# Side-chain requirements for a nanobody against bacterial thioredoxin

The site examined on bacterial thioredoxin, a small redox protein, mixes acidic and basic side chains with hydrophobic patches and exposed backbone, spread over helices and a strand edge. A binder has to cover the nonpolar surface while leaving the neighboring polar groups with suitable partners, whether protein or water.

Target sequence: MVLKFTDANFEDEVINSDMPVLVDFWAEWCGPCRMIAPIIERLAIDYLGQVKVGKLNVDENRETAIALGIMSIPTVMIFKDGKVLDTIIGYQPENVFREKIEKALKK

Starting nanobody sequence: QVQLVESGGGLVQAGGSLRLSCAASGSIASYFTAGWYRQAPGKQRELVAAIFRGGSTVYADSVKGRFTLSRDNAKNTVYLQMNSLKPEDTAVYYCNVYGEGDYWGQGTQVTVSS

Predicted starting complex, target first:
Amino acid sequence: MVLKFTDANFEDEVINSDMPVLVDFWAEWCGPCRMIAPIIERLAIDYLGQVKVGKLNVDENRETAIALGIMSIPTVMIFKDGKVLDTIIGYQPENVFREKIEKALKK
Amino acid sequence: QVQLVESGGGLVQAGGSLRLSCAASGSIASYFTAGWYRQAPGKQRELVAAIFRGGSTVYADSVKGRFTLSRDNAKNTVYLQMNSLKPEDTAVYYCNVYGEGDYWGQGTQVTVSS
């Protein structure tokens, strides 16, 4: 449901994806990351088949985190056609994520 | 160890072009991720463009269609062609190469005047 993105699969699953991809950058030590986890799970269900929704553990996948300039967590990025369309830093209410997803589906 | 030397920055009028180069002292073949980042005063460093080991590229939305990232493995060099420059592109631009270690250049200033 929520996909697991890693240094090994990021290029193929996210950058080269045929549909928009929402990526939740998180780590075990990150308290606020737990606050958005239920939101991410709901989005994965609601947008199944339209948007890929997944998580990337920044401690386990440092290559990707560094390449994308992830400097704080939680950070959520939305990718489409090899482009970072939106970056959401820190906690935000669910409707903010939905608005950005809907924008990505229309572009 | 990999050392990175950036060049090509400078002052340019809006609408102009610059080409940034990042020469590495060691191999940066397809086994390294490479890219360009920028930092404007009072802001956090942000991604401009990155090329992944497999050759796929990612761009910040703000530079899409105007900037082109390329990598020449034979020369151990990463290039950023910047066209249609805007004052908002003014920043210090940093080259980064990541693989067995995390390597950063010292940065090159790009200033776009109106």

All structures and binding effects reported here were computed, and none were measured. Residues are numbered sequentially along each chain, not by an antibody scheme. Every substitution was made in the binder, and each mutant was built from and compared with the running best, initially the starting design.

## CDR1 and CDR2 across the target face

The A34L mutant, changed in CDR1, was expected to bind the target more tightly than the starting design. Neither alanine nor leucine made steady contact with the target, so the contacts did not explain the gain. The larger side chain may have improved packing within the nanobody. A34L was carried forward.

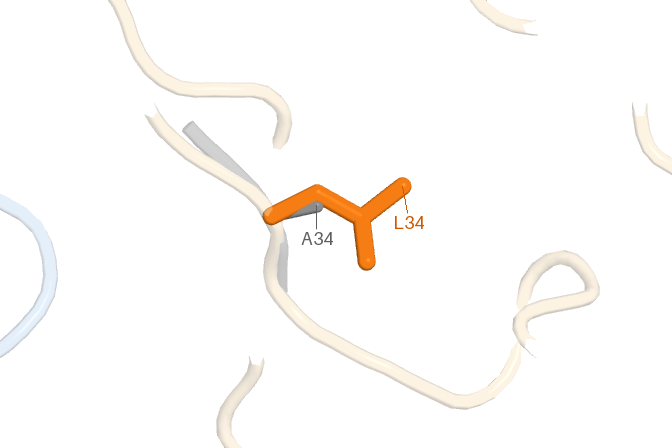
A34L, with no target residue close enough to draw; in the close-ups, the old side chain is gray, the new one orange and target residues blue. Here and below, any dashes link polar atoms that lie close in one sampled model; a bond that most other predictions lack is treated as absent in the text.

S56H, in CDR2, was predicted to be strongly unfavorable for binding. S56 had hydrogen-bonded to target E11 and N16 and lain against E11 and I15, with its backbone also bonding to E11. The mutant could not be placed reliably on the target, suggesting that an imidazole ring did not fit where the small hydroxyl had.

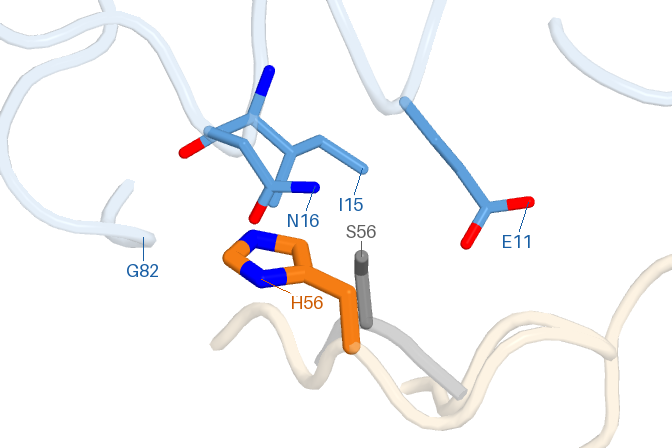
S56H overlaid on the earlier pose, with target E11, I15, N16 and G82.

The affinity of the V58E/Y59E mutant was estimated to be far lower than that of the running best, and its binding mode was uncertain. In CDR2, V58 had rested on target F79 and K83, while Y59 had paired backbone to backbone with G82 and V84. A carboxylate beside F79 could be costly to desolvate, although the two substitutions were not tested separately.

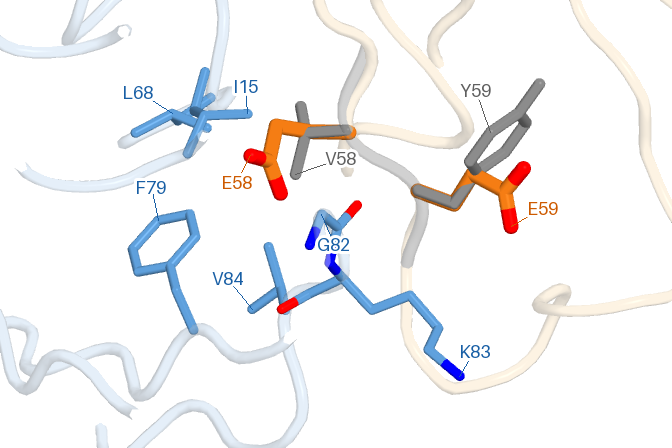
V58E/Y59E overlaid on the earlier pose, with target I15, L68, F79, G82, K83 and V84.

V58W loosened the predicted hold on the target greatly. No dependable complex emerged, even though tryptophan kept the position hydrophobic. The space that valine occupied against target F79 and K83 was probably too small for an indole.

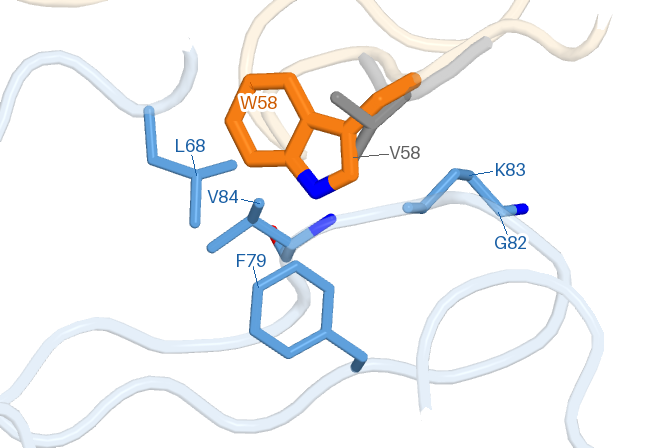
V58W overlaid on the earlier pose, with target L68, F79, G82, K83 and V84.

T33Y/S56D left the modelled hold much looser, again without a well-defined arrangement. T33 in CDR1 had hydrogen-bonded to target E63 and touched A67, and S56 had bonded to E11 and N16. Tyrosine may have crowded the helix, or aspartate may have been repelled by E11. The running best still carried only A34L.

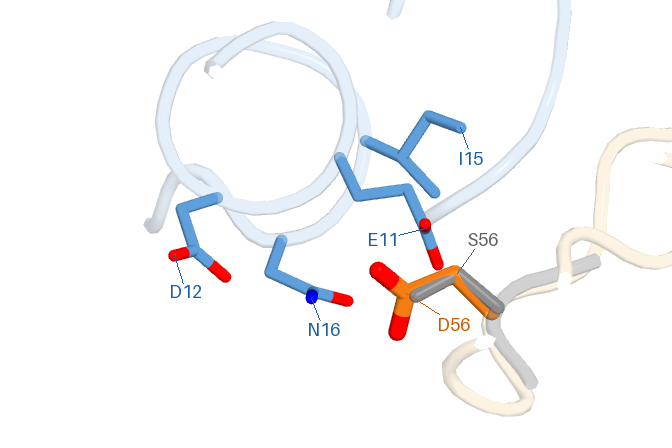
S56D overlaid on the earlier pose, with target E11, D12, I15 and N16.

## The target's R62–L68 helix and its surroundings

One would expect the Y98N mutant to bind far more tightly than the running best. Y98 in CDR3 had lain against target E63 and I66, whereas N98 kept the I66 contact and hydrogen-bonded to the E63 backbone. Elsewhere, binder F32 gained contact with target D7 and T64, while binder Y37 lost G69 and binder F52 lost T64 and A67. The compact amide apparently supplied a directional bond and let the interface settle differently. Y98N joined A34L in the running best.

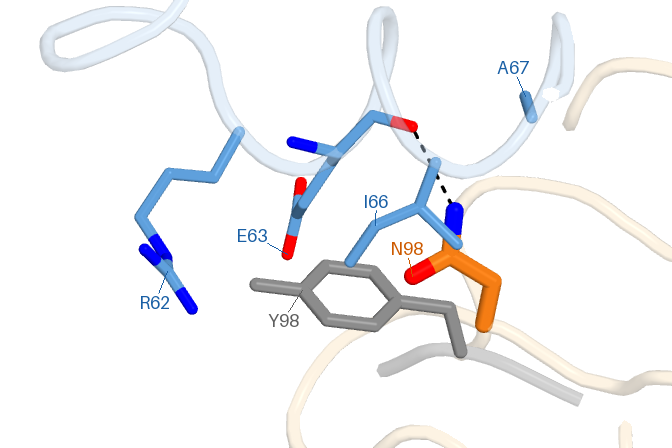
Y98N with target R62, E63, I66 and A67.

N98Y/G99D was predicted to be unfavorable for binding. The restored tyrosine covered target R62, E63 and I66 but lacked the bond to the E63 backbone. G99 had only grazed E63, and D99 had no persistent contact. Binder T33 and Y37 gained hydrogen bonds to target E63 and the I66 backbone, respectively, but binder F32 came away from D7, E63 and T64. The result was consistent with a preference for N98, although the aspartate may also have mattered.

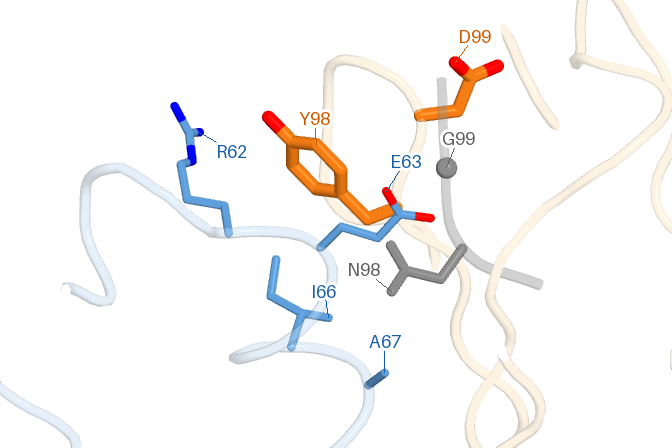
N98Y/G99D with target R62, E63, I66 and A67.

The estimated affinity of S56L, back in CDR2, fell far below that of the running best, and no credible binding geometry was found. Leucine might have suited target I15, but it could not reproduce the serine side chain's hydrogen bonding at E11 and N16. As with histidine, added bulk was a likely obstacle.

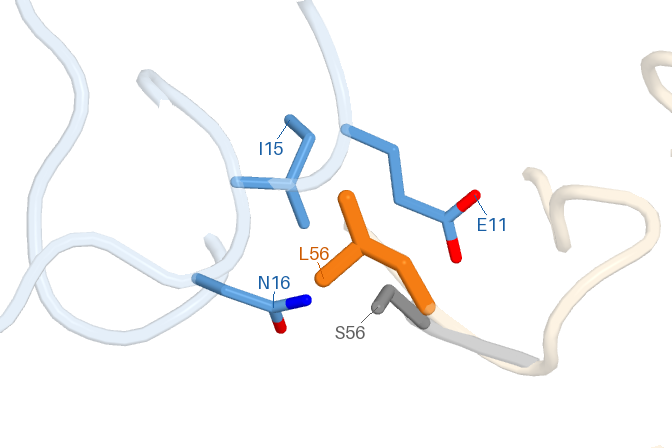
S56L overlaid on the earlier pose, with target E11, I15 and N16.

The computed effect of T33I was a much looser hold. Both threonine and isoleucine touched target A67, and binder N98 gained contact with E63, so the contacts offered no clear explanation. Isoleucine keeps threonine's branching but is larger and lacks the hydroxyl, and either difference could have mattered.

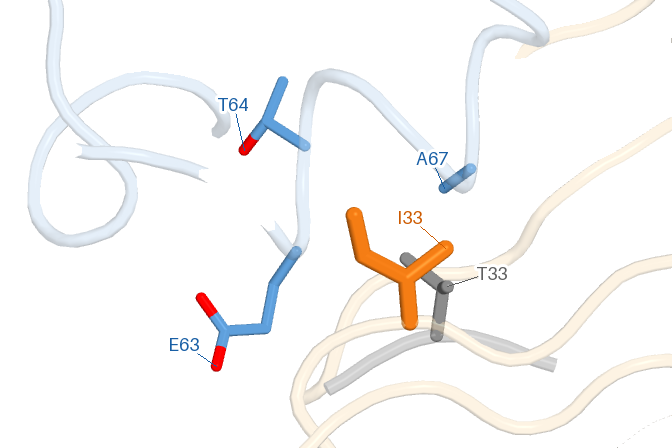
T33I with target E63, T64 and A67.

F32Y, in CDR1, left the predicted hold about as it was. Tyrosine preserved the ring's contacts with target D7, E63 and T64 and added hydrogen bonds to T64 and the D7 backbone. These bonds may only have repaid the cost of taking the hydroxyl out of water. F32 was retained.

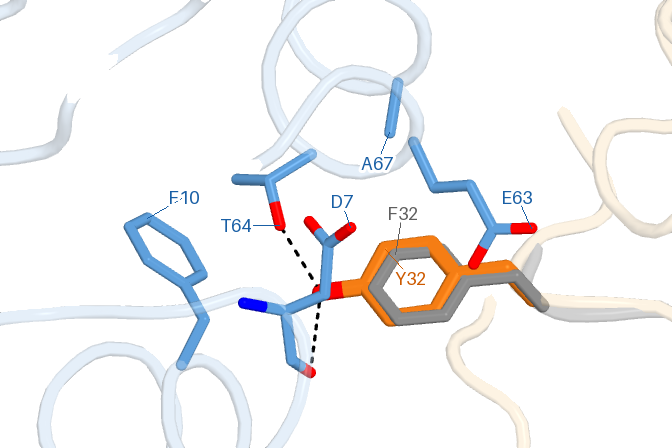
F32Y with target D7, F10, E63, T64 and A67.

The CDR3 mutant N98L/D102W was expected to bind much more weakly. L98 touched target E63, I66 and A67 but gave up asparagine's bond to the E63 backbone, and W102 lay against I66 as D102 had. Added hydrophobic surface did not appear to compensate for the lost polar groups, though the cost could not be assigned to either position.

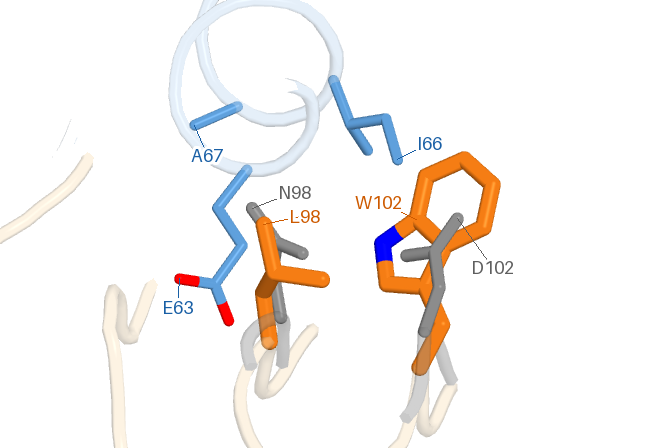
N98L/D102W with target E63, I66 and A67.

## CDR1, CDR2 and the target's N-terminal helix

F32L/F52L was computed to be highly unfavorable for binding, and the mutant's placement was unresolved. F32 had covered target D7, E63 and T64, while F52 in CDR2 had covered F10, E11 and I15. Leucine offers less surface than a flat aromatic ring, which may have left either patch poorly filled.

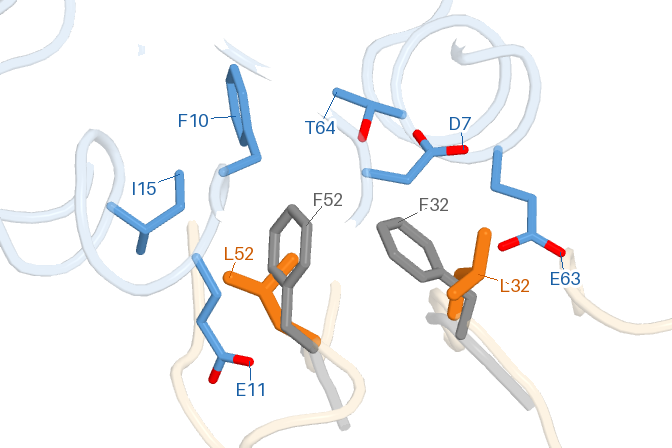
F32L/F52L overlaid on the earlier pose, with target D7, F10, E11, I15, E63 and T64.

The affinity of F52M was estimated to be far below that of the running best. This substitution alone was enough to make the complex uncertain. Methionine is hydrophobic and similar in volume to phenylalanine, so the rigid ring itself probably mattered against target F10, E11 and I15.

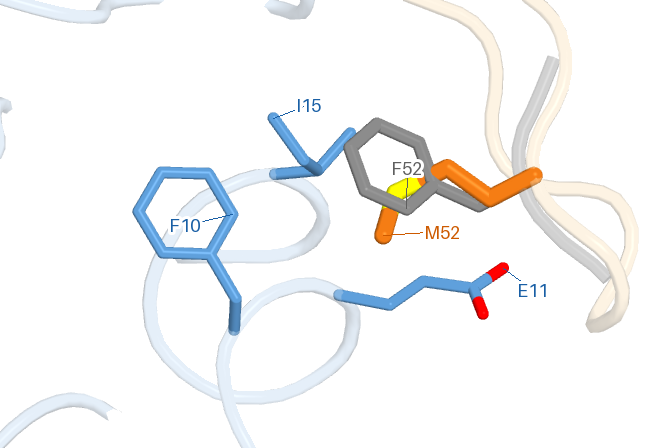
F52M overlaid on the earlier pose, with target F10, E11 and I15.

With T33L/R53Y, the modelled hold became much looser and no reliable orientation was obtained. T33 had sat against target A67, whereas R53 in CDR2 had only brushed E11. The result matched the other enlargements of T33, but removing a positive charge near an acidic surface could also have contributed.

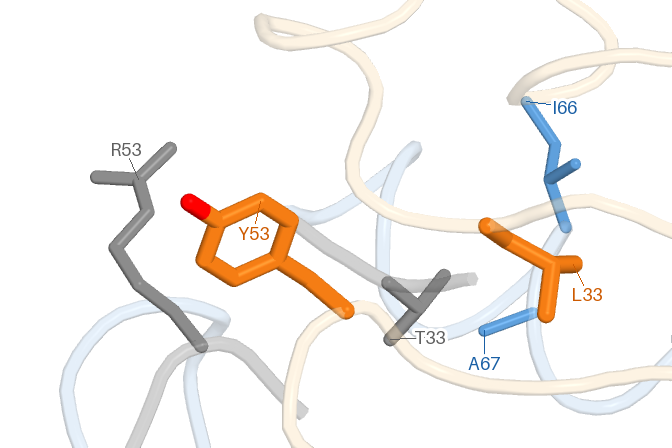
T33L/R53Y with target I66 and A67.

S56Y/V58L left the predicted hold far looser, with no trustworthy model of the complex. S56 had bonded to target E11 and N16, and V58 had fitted against I15, F79 and K83. Both side chains grew at positions bordering target I15, so crowding at either or both was plausible.

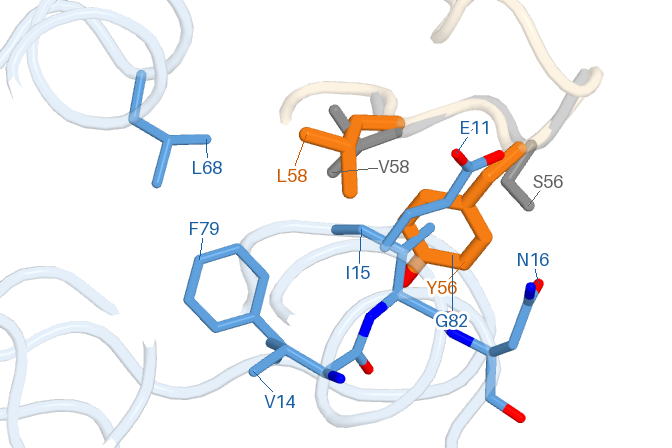
S56Y/V58L overlaid on the earlier pose, with target E11, V14, I15, N16, L68, F79 and G82.

One would expect F52V to bind far more weakly than the running best. Its position on the target was also ill defined. Valine was probably too short to replace the ring against target F10, E11 and I15, in keeping with the other nonaromatic replacements.

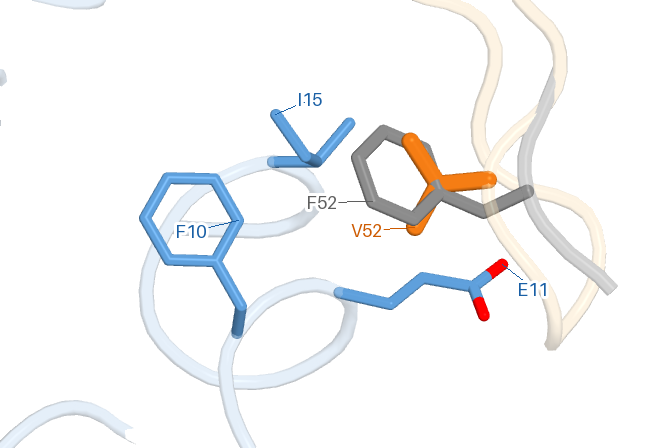
F52V overlaid on the earlier pose, with target F10, E11 and I15.

## CDR3 and the target's strand edge

N98E was predicted to be very unfavorable for binding and gave no convincing complex. N98 had bonded to the target E63 backbone and touched I66. A charged glutamate cannot donate a hydrogen bond as an amide does, and it would bring negative charge close to E63. Either feature could account for the loss.

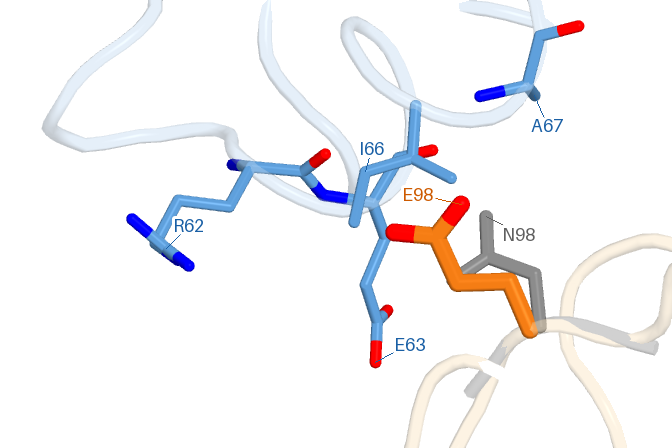
N98E overlaid on the earlier pose, with target R62, E63, I66 and A67.

The affinity of Y59D/G101R was estimated to be higher than that of the running best. D59 kept the backbone pairing with target G82 and V84, which evidently did not require tyrosine. In CDR3, G101 had made no steady contact, and R101 only skimmed target R62. Binder V58 lost its contact with K83. These changes did not explain the gain, and neither substitution could be credited alone. Both were carried forward.

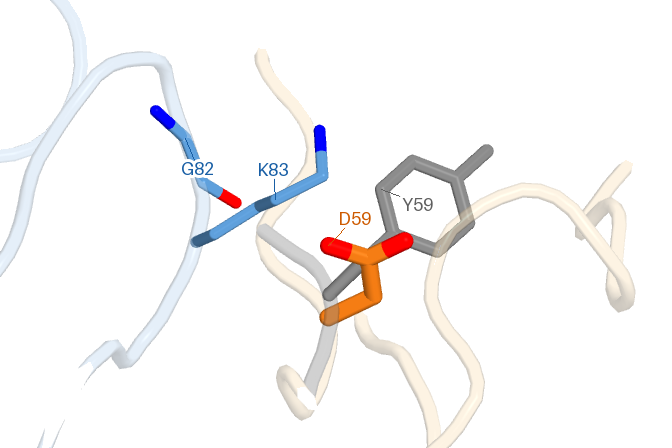
Y59D with target G82 and K83.

V58L loosened the computed hold. Valine had contacted target I15 and F79, and leucine extended this to G82, K83 and V84, but binder framework residue L47 lost contact with target L68. As inferred for tryptophan, the site seemed to have little spare room, so that extra bulk disturbed neighboring packing. V58 was retained.

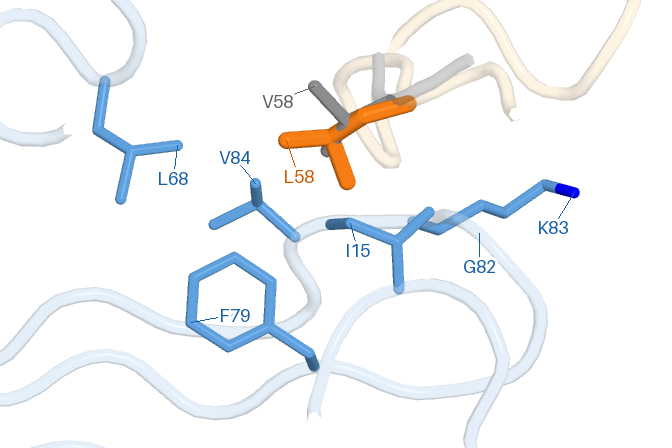
V58L with target I15, L68, F79, G82, K83 and V84.

## The complex and the preferences of the site

The best design overall was A34L/Y59D/Y98N/G101R. It had a confidently modelled interface and was predicted to bind far more tightly than the starting nanobody.

Final sequence: QVQLVESGGGLVQAGGSLRLSCAASGSIASYFTLGWYRQAPGKQRELVAAIFRGGSTVDADSVKGRFTLSRDNAKNTVYLQMNSLKPEDTAVYYCNVNGERDYWGQGTQVTVSS

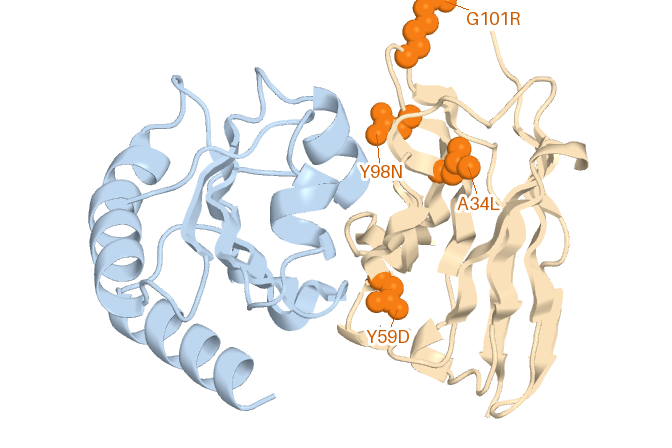
The whole final complex, with the target pale blue, the binder pale orange and side chains that differ from the start as orange spheres.

At the target's N-terminal helix, the predictions favored aromatic binder F52 over F10, E11 and I15, and small, polar S56 bonding to E11 and N16. The backbones of binder G54 and G55 also bonded to E11. At the strand edge, they favored compact, hydrophobic V58 against target I15 and F79, followed by backbone pairing of binder D59 and D61 with the G82–V84 segment. D61, which was never varied, also formed a salt bridge with target K107.

Along the R62–L68 helix, the predictions favored the neutral amide of binder N98 at the target E63 backbone, threonine at binder position 33 against A67, and either phenylalanine or tyrosine at 32. Binder Y37 and L47 contacted target A67 and L68, respectively, and binder D102 paired with target R62. Leucine was preferred to alanine at binder position 34 despite making no steady target contact.

The predictions argued against enlarging binder positions 33, 56 or 58, removing the ring at 52, or placing an acidic or bulky residue at 98. Overall, they favored side chains closely matched in size and polarity over those that merely added contacts.